Biochemist: The target is a HigA2-like helix-turn-helix domain-containing protein from Pseudomonas, possibly just one domain of it: MIEVEAGRGYVYTDLSDPEAEEMLVKAQTVSSIIRLIEEKGLSLGDAARLACVPQVQLSKLLIGRFQTNALSDLEEMRKKIRDGKNT

The starting design is a 92-residue minibinder: SRLLFFVWLRKKKGRLHLRIIVIEDDKVIGTLKITMPEDVKNLGEVALKAVEENLSKELAKEFKKAVKGVEKLNDKLQPGNMVMFSPDDDDQ

Modelled complex:
Amino acid sequence: MIEVEAGRGYVYTDLSDPEAEEMLVKAQTVSSIIRLIEEKGLSLGDAARLACVPQVQLSKLLIGRFQTNALSDLEEMRKKIRDGKNT
Amino acid sequence: SRLLFFVWLRKKKGRLHLRIIVIEDDKVIGTLKITMPEDVKNLGEVALKAVEENLSKELAKEFKKAVKGVEKLNDKLQPGNMVMFSPDDDDQ
């Protein structure tokens, strides 16, 4: 049996699956990082420098490979890119 | 505007759990939580049908474009992994 549950906008909190709820927040955080890089016109190298991570690590995030990254690390990267000065 | 599909496959208690998260410009605009027997073989058709039936035909069209081979989605996903798709020409 295939079962489907759907939501629109901010999603129903599922206390029985905290891993999935955290992954949702990680995906939102990475999407924000992508948007910041685009808005600031940053190269991948400059974004990695601002985030204080190796460029390879950032490139993996940008293709969706961030499941094993701690949410706090992703949020810190976002903050560093948001607050960093490259102009 | 920018549209992203995050697709995450897990295997739990003998079933497959496929989660699809649709984000437009940093805002979650849709989610799917699909539970199926682990012997389901065409994850891409299941996902596409679920998007069409539960979100919208417009999002299903964009999902199909983003995946660039819905029939090959099984090759792009492994249990425990997430993959991000975008309908643009960037194949990363």

Where do they meet?

Structural biologist: The binder's sheet lies across a helical face of the target that includes Met23, Leu24, Ala27 and Ser31. That face is flanked by the target's acidic Asp17 and Glu19 at one end and its Arg35 and Glu38 at the other. The binder's third strand also pairs with the target's N-terminal strand through backbone hydrogen bonds. All the structures and binding effects we discuss are computed, not measured in a laboratory.

Biochemist: Each round alters the best design so far. What does the first substitution, L32N, do?

Structural biologist: Binder Leu32, in the third strand, rests against target Ala6. Replacing it is predicted to be harmful. Asparagine finds no lasting partner, and binder Ala50 loses its contact with target Val4. A polar amide probably suits this small hydrophobic patch poorly, so leucine stays.

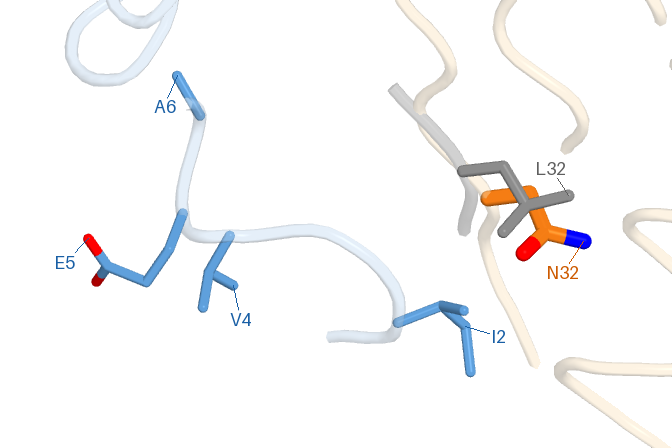
L32N beside target Ile2, Val4, Glu5 and Ala6, with the old side chain gray, the new one orange and target residues blue. In every panel, a dashed line is a polar contact in that particular model; the text counts only contacts that most of the models share.

Biochemist: What about G30Q, on the same strand?

Structural biologist: Binder Gly30 only grazes target Gly7, Arg8 and Gly9. With glutamine the modelled interface improves, and G30Q is carried forward. Its own contacts remain faint, but binder Val28 gains a backbone hydrogen bond to target Gln28, and binder Thr31 settles against target Leu24. Glutamine favors a strand conformation more than glycine does, which may steady these neighbors.

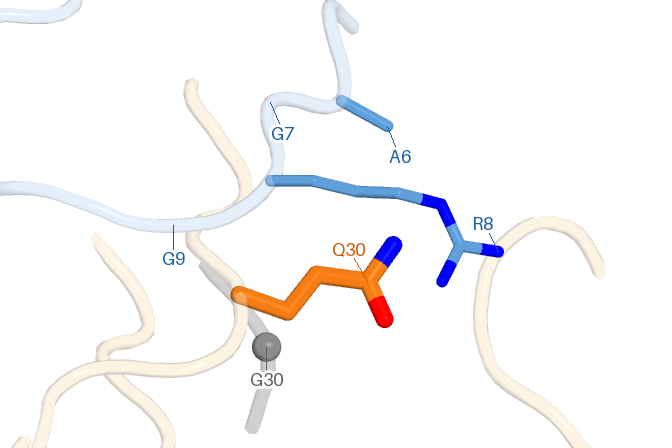
G30Q alongside target Ala6, Gly7, Arg8 and Gly9.

Biochemist: How does M84K fare?

Structural biologist: Binder Met84, in the fourth strand, lies against target Ile34, Leu62 and Ile63. The substitution is computed to be favorable and is kept. Lysine preserves those contacts, presumably through the hydrocarbon part of its side chain, and its backbone now hydrogen-bonds to that of Ile63. Binder Phe6 also reaches target Gly64. Better seating of the sheet seems the likely benefit, since the new charge forms no salt bridge.

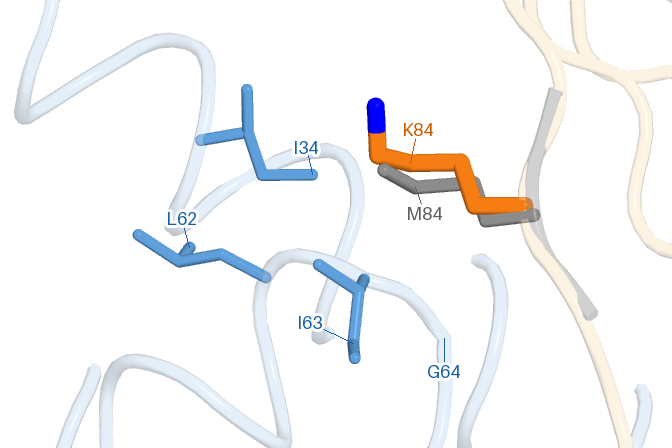
M84K with target Ile34, Leu62, Ile63 and Gly64.

Biochemist: And W8G?

Structural biologist: Binder Trp8, in the first strand, covers target Glu19, Ala20 and Met23. Removing its side chain is predicted to be harmless, though without benefit, so tryptophan stays. Glycine makes no stable contact, and binder Lys12 and Arg19 each lose a salt bridge. New contacts from binder Ile21 to target Ala27 and from binder Pro37 to target Met1 may compensate.

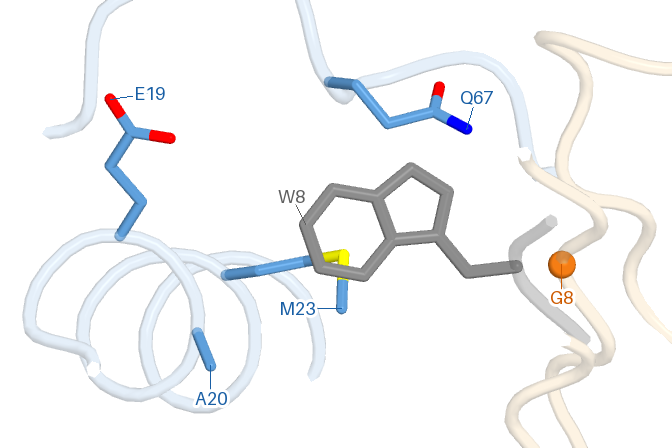
W8G facing target Glu19, Ala20, Met23 and Gln67.

Biochemist: What happens with N81M?

Structural biologist: Binder Asn81, in the fourth strand, just brushes target Gln67. The change is computed to be neutral and is not adopted. Methionine leans on target Arg65, while the salt bridge from binder Lys12 to target Asp17 disappears. The gain and loss may cancel.

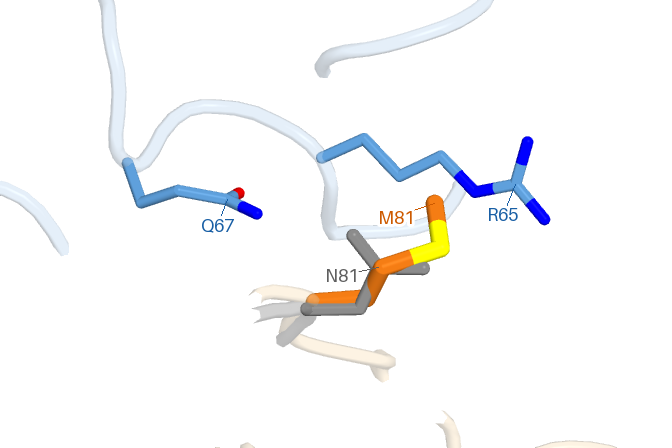
N81M near target Arg65 and Gln67.

Biochemist: What comes of I23V?

Structural biologist: Binder Ile23, in the second strand, presses against Ala27 and Ser31 on the target helix. This substitution is predicted to be helpful, and it joins G30Q and M84K in the best design so far. Valine only skims those residues, while binder Gln30 gains a hydrogen bond to the backbone of target Gly7 and binder Phe6 leaves target Gly64. Less bulk here may let the sheet settle more comfortably.

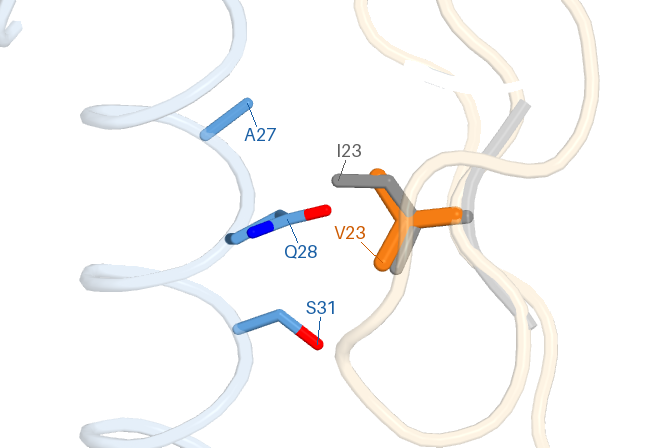
I23V opposite target Ala27, Gln28 and Ser31.

Biochemist: How about D26G?

Structural biologist: Binder Asp26 sits in a loop against target Ser31, Ser32 and Arg35, hydrogen-bonding to Ser31 and forming a salt bridge with Arg35. The modelled interface deteriorates with glycine, which keeps only glancing contacts. Binder Asp25 now touches Arg35, but that apparently cannot replace the lost polar interactions. Aspartate stays.

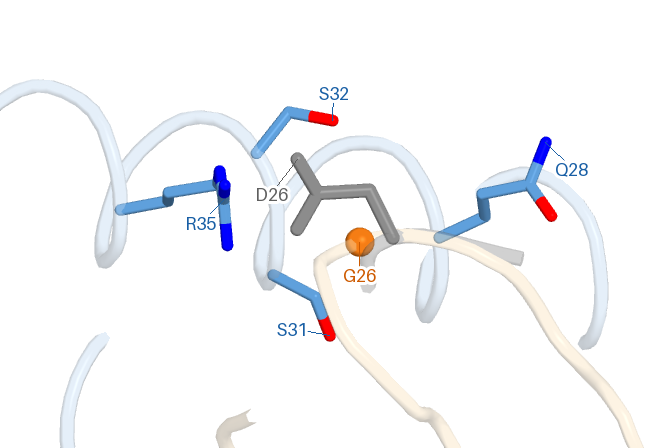
D26G with target Gln28, Ser31, Ser32 and Arg35.

Biochemist: What does the round with L4F show?

Structural biologist: Binder Leu4, in the first strand, also touches target Ser31. Phenylalanine is computed to be unfavorable and is dropped. The ring reaches target Ile34 as well, but binder Asp26 loses its hydrogen bond to Ser31, and binder Arg2 comes away from target Arg35. The extra bulk probably disturbs these neighbors.

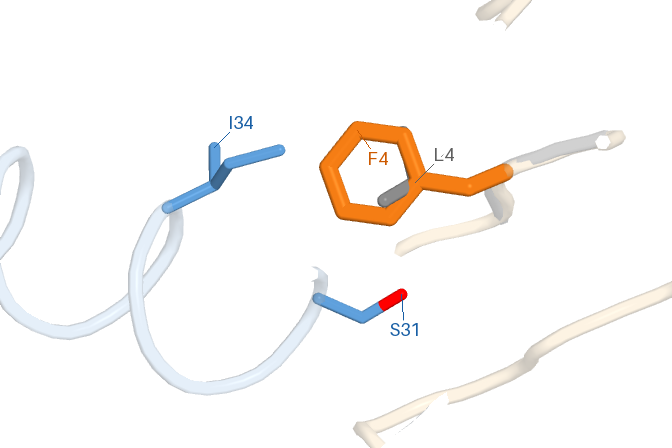
L4F next to target Ser31 and Ile34.

Biochemist: And N54H, in the binder's first helix?

Structural biologist: Binder Asn54 has only marginal contact with target Val4. The modelled interface is about as good with histidine, so asparagine remains. The ring does sit against Val4, but that added contact seems to be worth little.

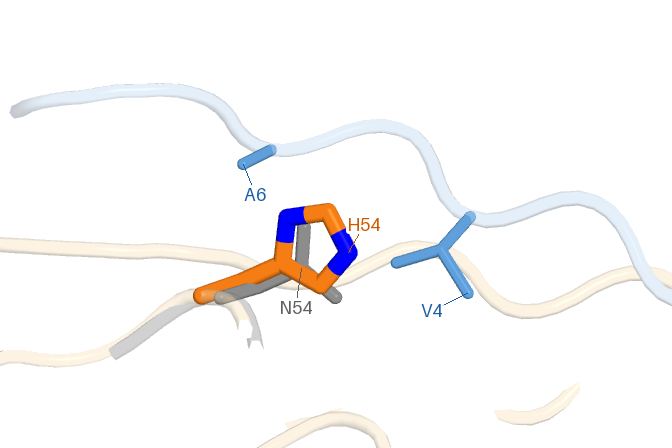
N54H near target Val4 and Ala6.

Biochemist: Back in the loop, what does D26N do?

Structural biologist: Binder Asp26 still has its hydrogen bond to target Ser31 and its salt bridge with target Arg35. The amide is predicted to be harmful and is not kept. Asparagine preserves the hydrogen bond and touches target Ser32, but loses Arg35. Since it is nearly the same shape as aspartate, and glycine also gives up the salt bridge, the negative charge is probably what matters.

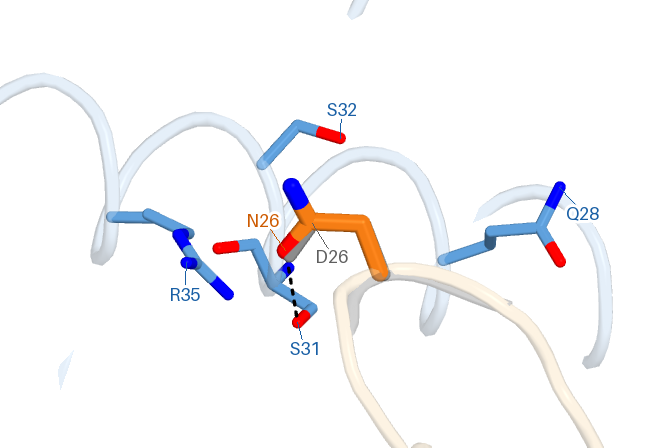
D26N with target Gln28, Ser31, Ser32 and Arg35.

Biochemist: How does K12R compare?

Structural biologist: Binder Lys12, in the first strand, forms a salt bridge with target Asp17. The swap is computed to be neutral, and lysine stays. Arginine makes the same bridge, so either positive side chain appears to serve.

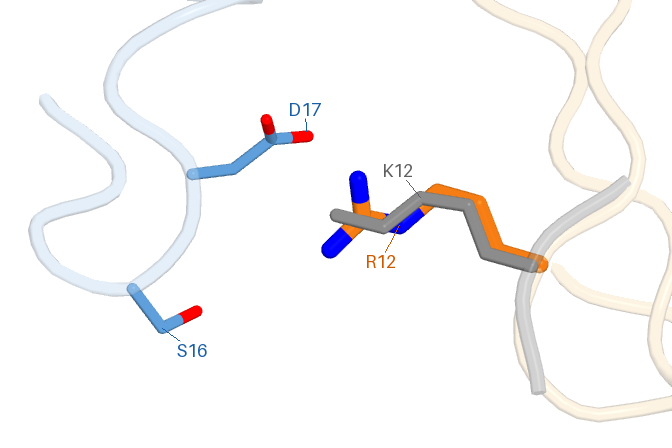
K12R beside target Ser16 and Asp17.

Biochemist: What about W8M?

Structural biologist: Binder Trp8 spans target Glu19, Ala20 and Met23. With methionine in its place, the modelled interface deteriorates, so the substitution is discarded. Of those contacts only Met23 survives, while binder Phe6 picks up target Val30 and binder Met82 meets target Gln67. Lost coverage alone cannot be the reason, because glycine loses more and is tolerated.

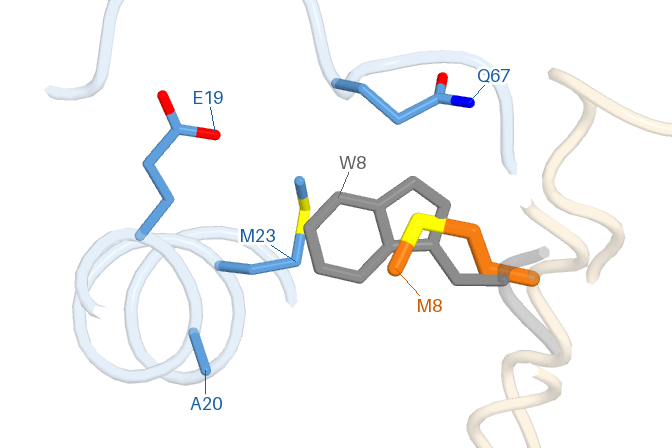
W8M facing target Glu19, Ala20, Met23 and Gln67.

Biochemist: And W8Y?

Structural biologist: It replaces the same tryptophan over target Glu19, Ala20 and Met23, and is computed to be unfavorable, leaving Trp8 in place. Tyrosine holds only Met23, binder Phe6 again meets target Val30, and binder Lys12 loses its salt bridge. Methionine and tyrosine might both encourage a poorer seating of the sheet, but the contacts do not settle why glycine escapes the penalty.

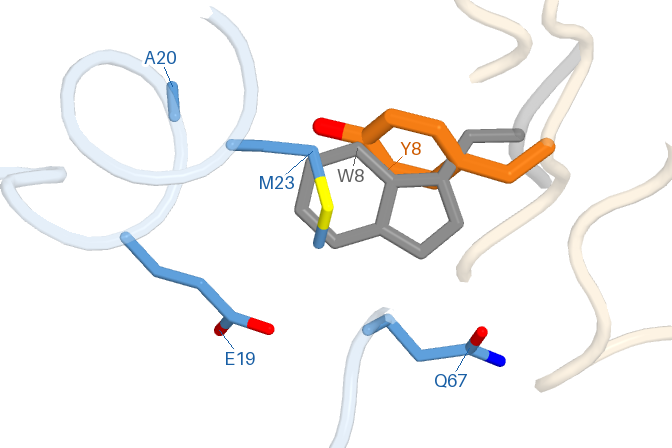
W8Y facing target Glu19, Ala20, Met23 and Gln67.

Biochemist: What is the effect of E71D?

Structural biologist: Glu71, in the binder's third helix, has no persistent contact with the target. Shortening it is predicted to be harmless, but brings no gain and is not adopted. Aspartate keeps the charge and is likewise away from the interface, which probably explains the result.

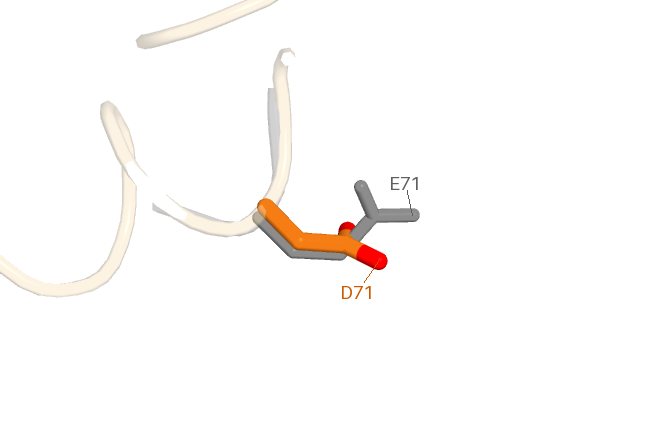
E71D, with no target residue close enough to be drawn.

Biochemist: How does M36G turn out?

Structural biologist: Binder Met36, in the third strand, lightly touches target Met1 and Ile2. The modelled interface holds level, and methionine is retained. Glycine is similarly peripheral, while binder Val40 meets target Ile2 and binder Asn81 hydrogen-bonds to target Gln67. The methionine side chain seems to contribute little.

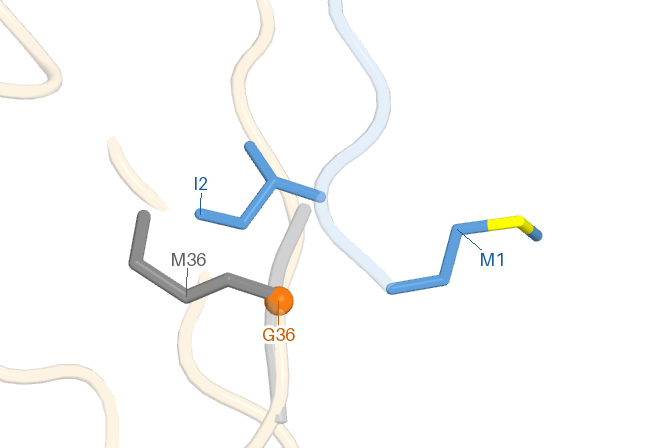
M36G near target Met1 and Ile2.

Biochemist: What about I29V?

Structural biologist: Binder Ile29, in the third strand, shares a backbone hydrogen bond with target Gly9. Valine is computed to be neutral and is not taken forward. The bond persists, as one might expect when only main-chain atoms are involved.

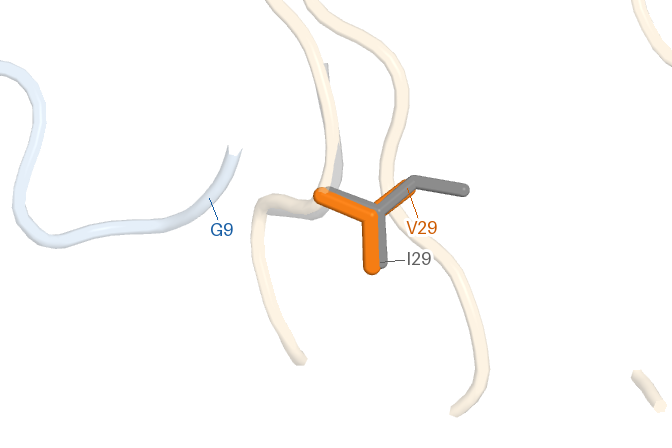
I29V beside target Gly9.

Biochemist: And I29A?

Structural biologist: The starting point is again binder Ile29, paired with target Gly9. Alanine is predicted to be harmless too, with no advantage, so isoleucine stays. The backbone bond survives, although binder Gln30 loses its hydrogen bond to target Gly7. Both variants suggest that the backbone matters more here than side-chain size.

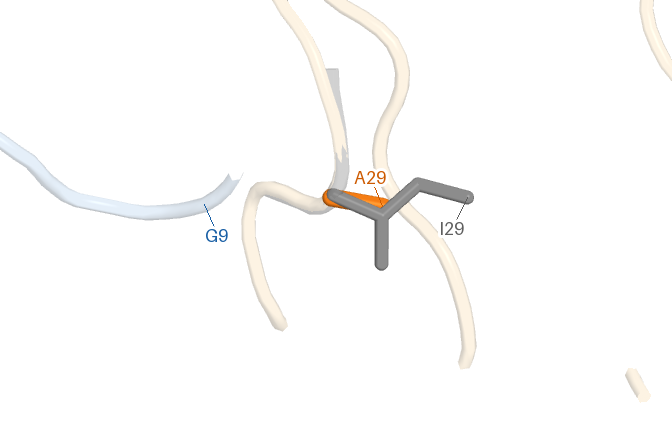
I29A beside target Gly9.

Biochemist: Which design is best overall?

Structural biologist: The one carrying G30Q, M84K and I23V, whose modelled interface improves greatly over the start and is predicted with confidence: SRLLFFVWLRKKKGRLHLRIIVVEDDKVIQTLKITMPEDVKNLGEVALKAVEENLSKELAKEFKKAVKGVEKLNDKLQPGNMVKFSPDDDDQ

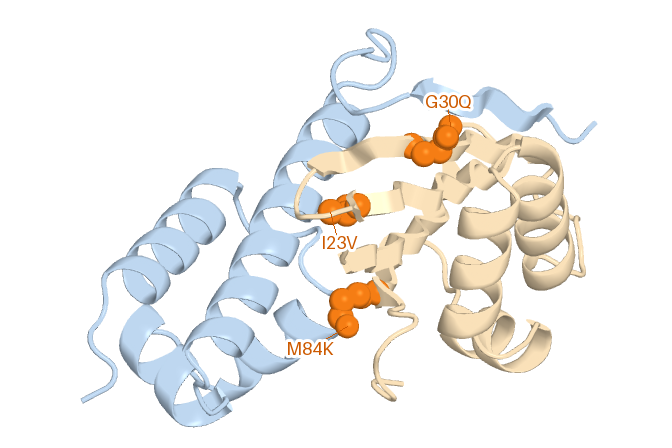
The whole final complex, with the target pale blue, the binder pale orange and the side chains that differ from the start as orange spheres.

Biochemist: So what does this target want from a binder?

Structural biologist: The predictions favor a strand that pairs with the target's N-terminal segment, with binder Ile29, Thr31, Lys33 and Thr35 bonding through their backbones to target Gly9, Gly7, Glu5 and Glu3. Along that binder strand, they prefer glutamine to glycine at position 30 and hydrophobic leucine to asparagine at 32, while 29 and 36 tolerate smaller residues.

Against the target's helices, they favor modest bulk near target Ser31, with valine at binder position 23 and leucine at 4. Binder Lys84 suits target Ile34 and Ile63, and binder Phe6 and Met82 lie against target Phe66, although no substitution tests that pair. Charges are complementary at the edges: binder Asp26 faces target Arg35, binder Arg2 faces target Glu38, and binder Arg10, Lys12 and Arg19 meet the acidic patch around target Asp17.

The predictions argue against removing the binder's negative charge at 26, putting a polar amide at 32, enlarging 4 to phenylalanine, or exchanging Trp8 for methionine or tyrosine, even though glycine is tolerated there. An added contact is not necessarily a gain, and it has to be weighed against what happens to its neighbors.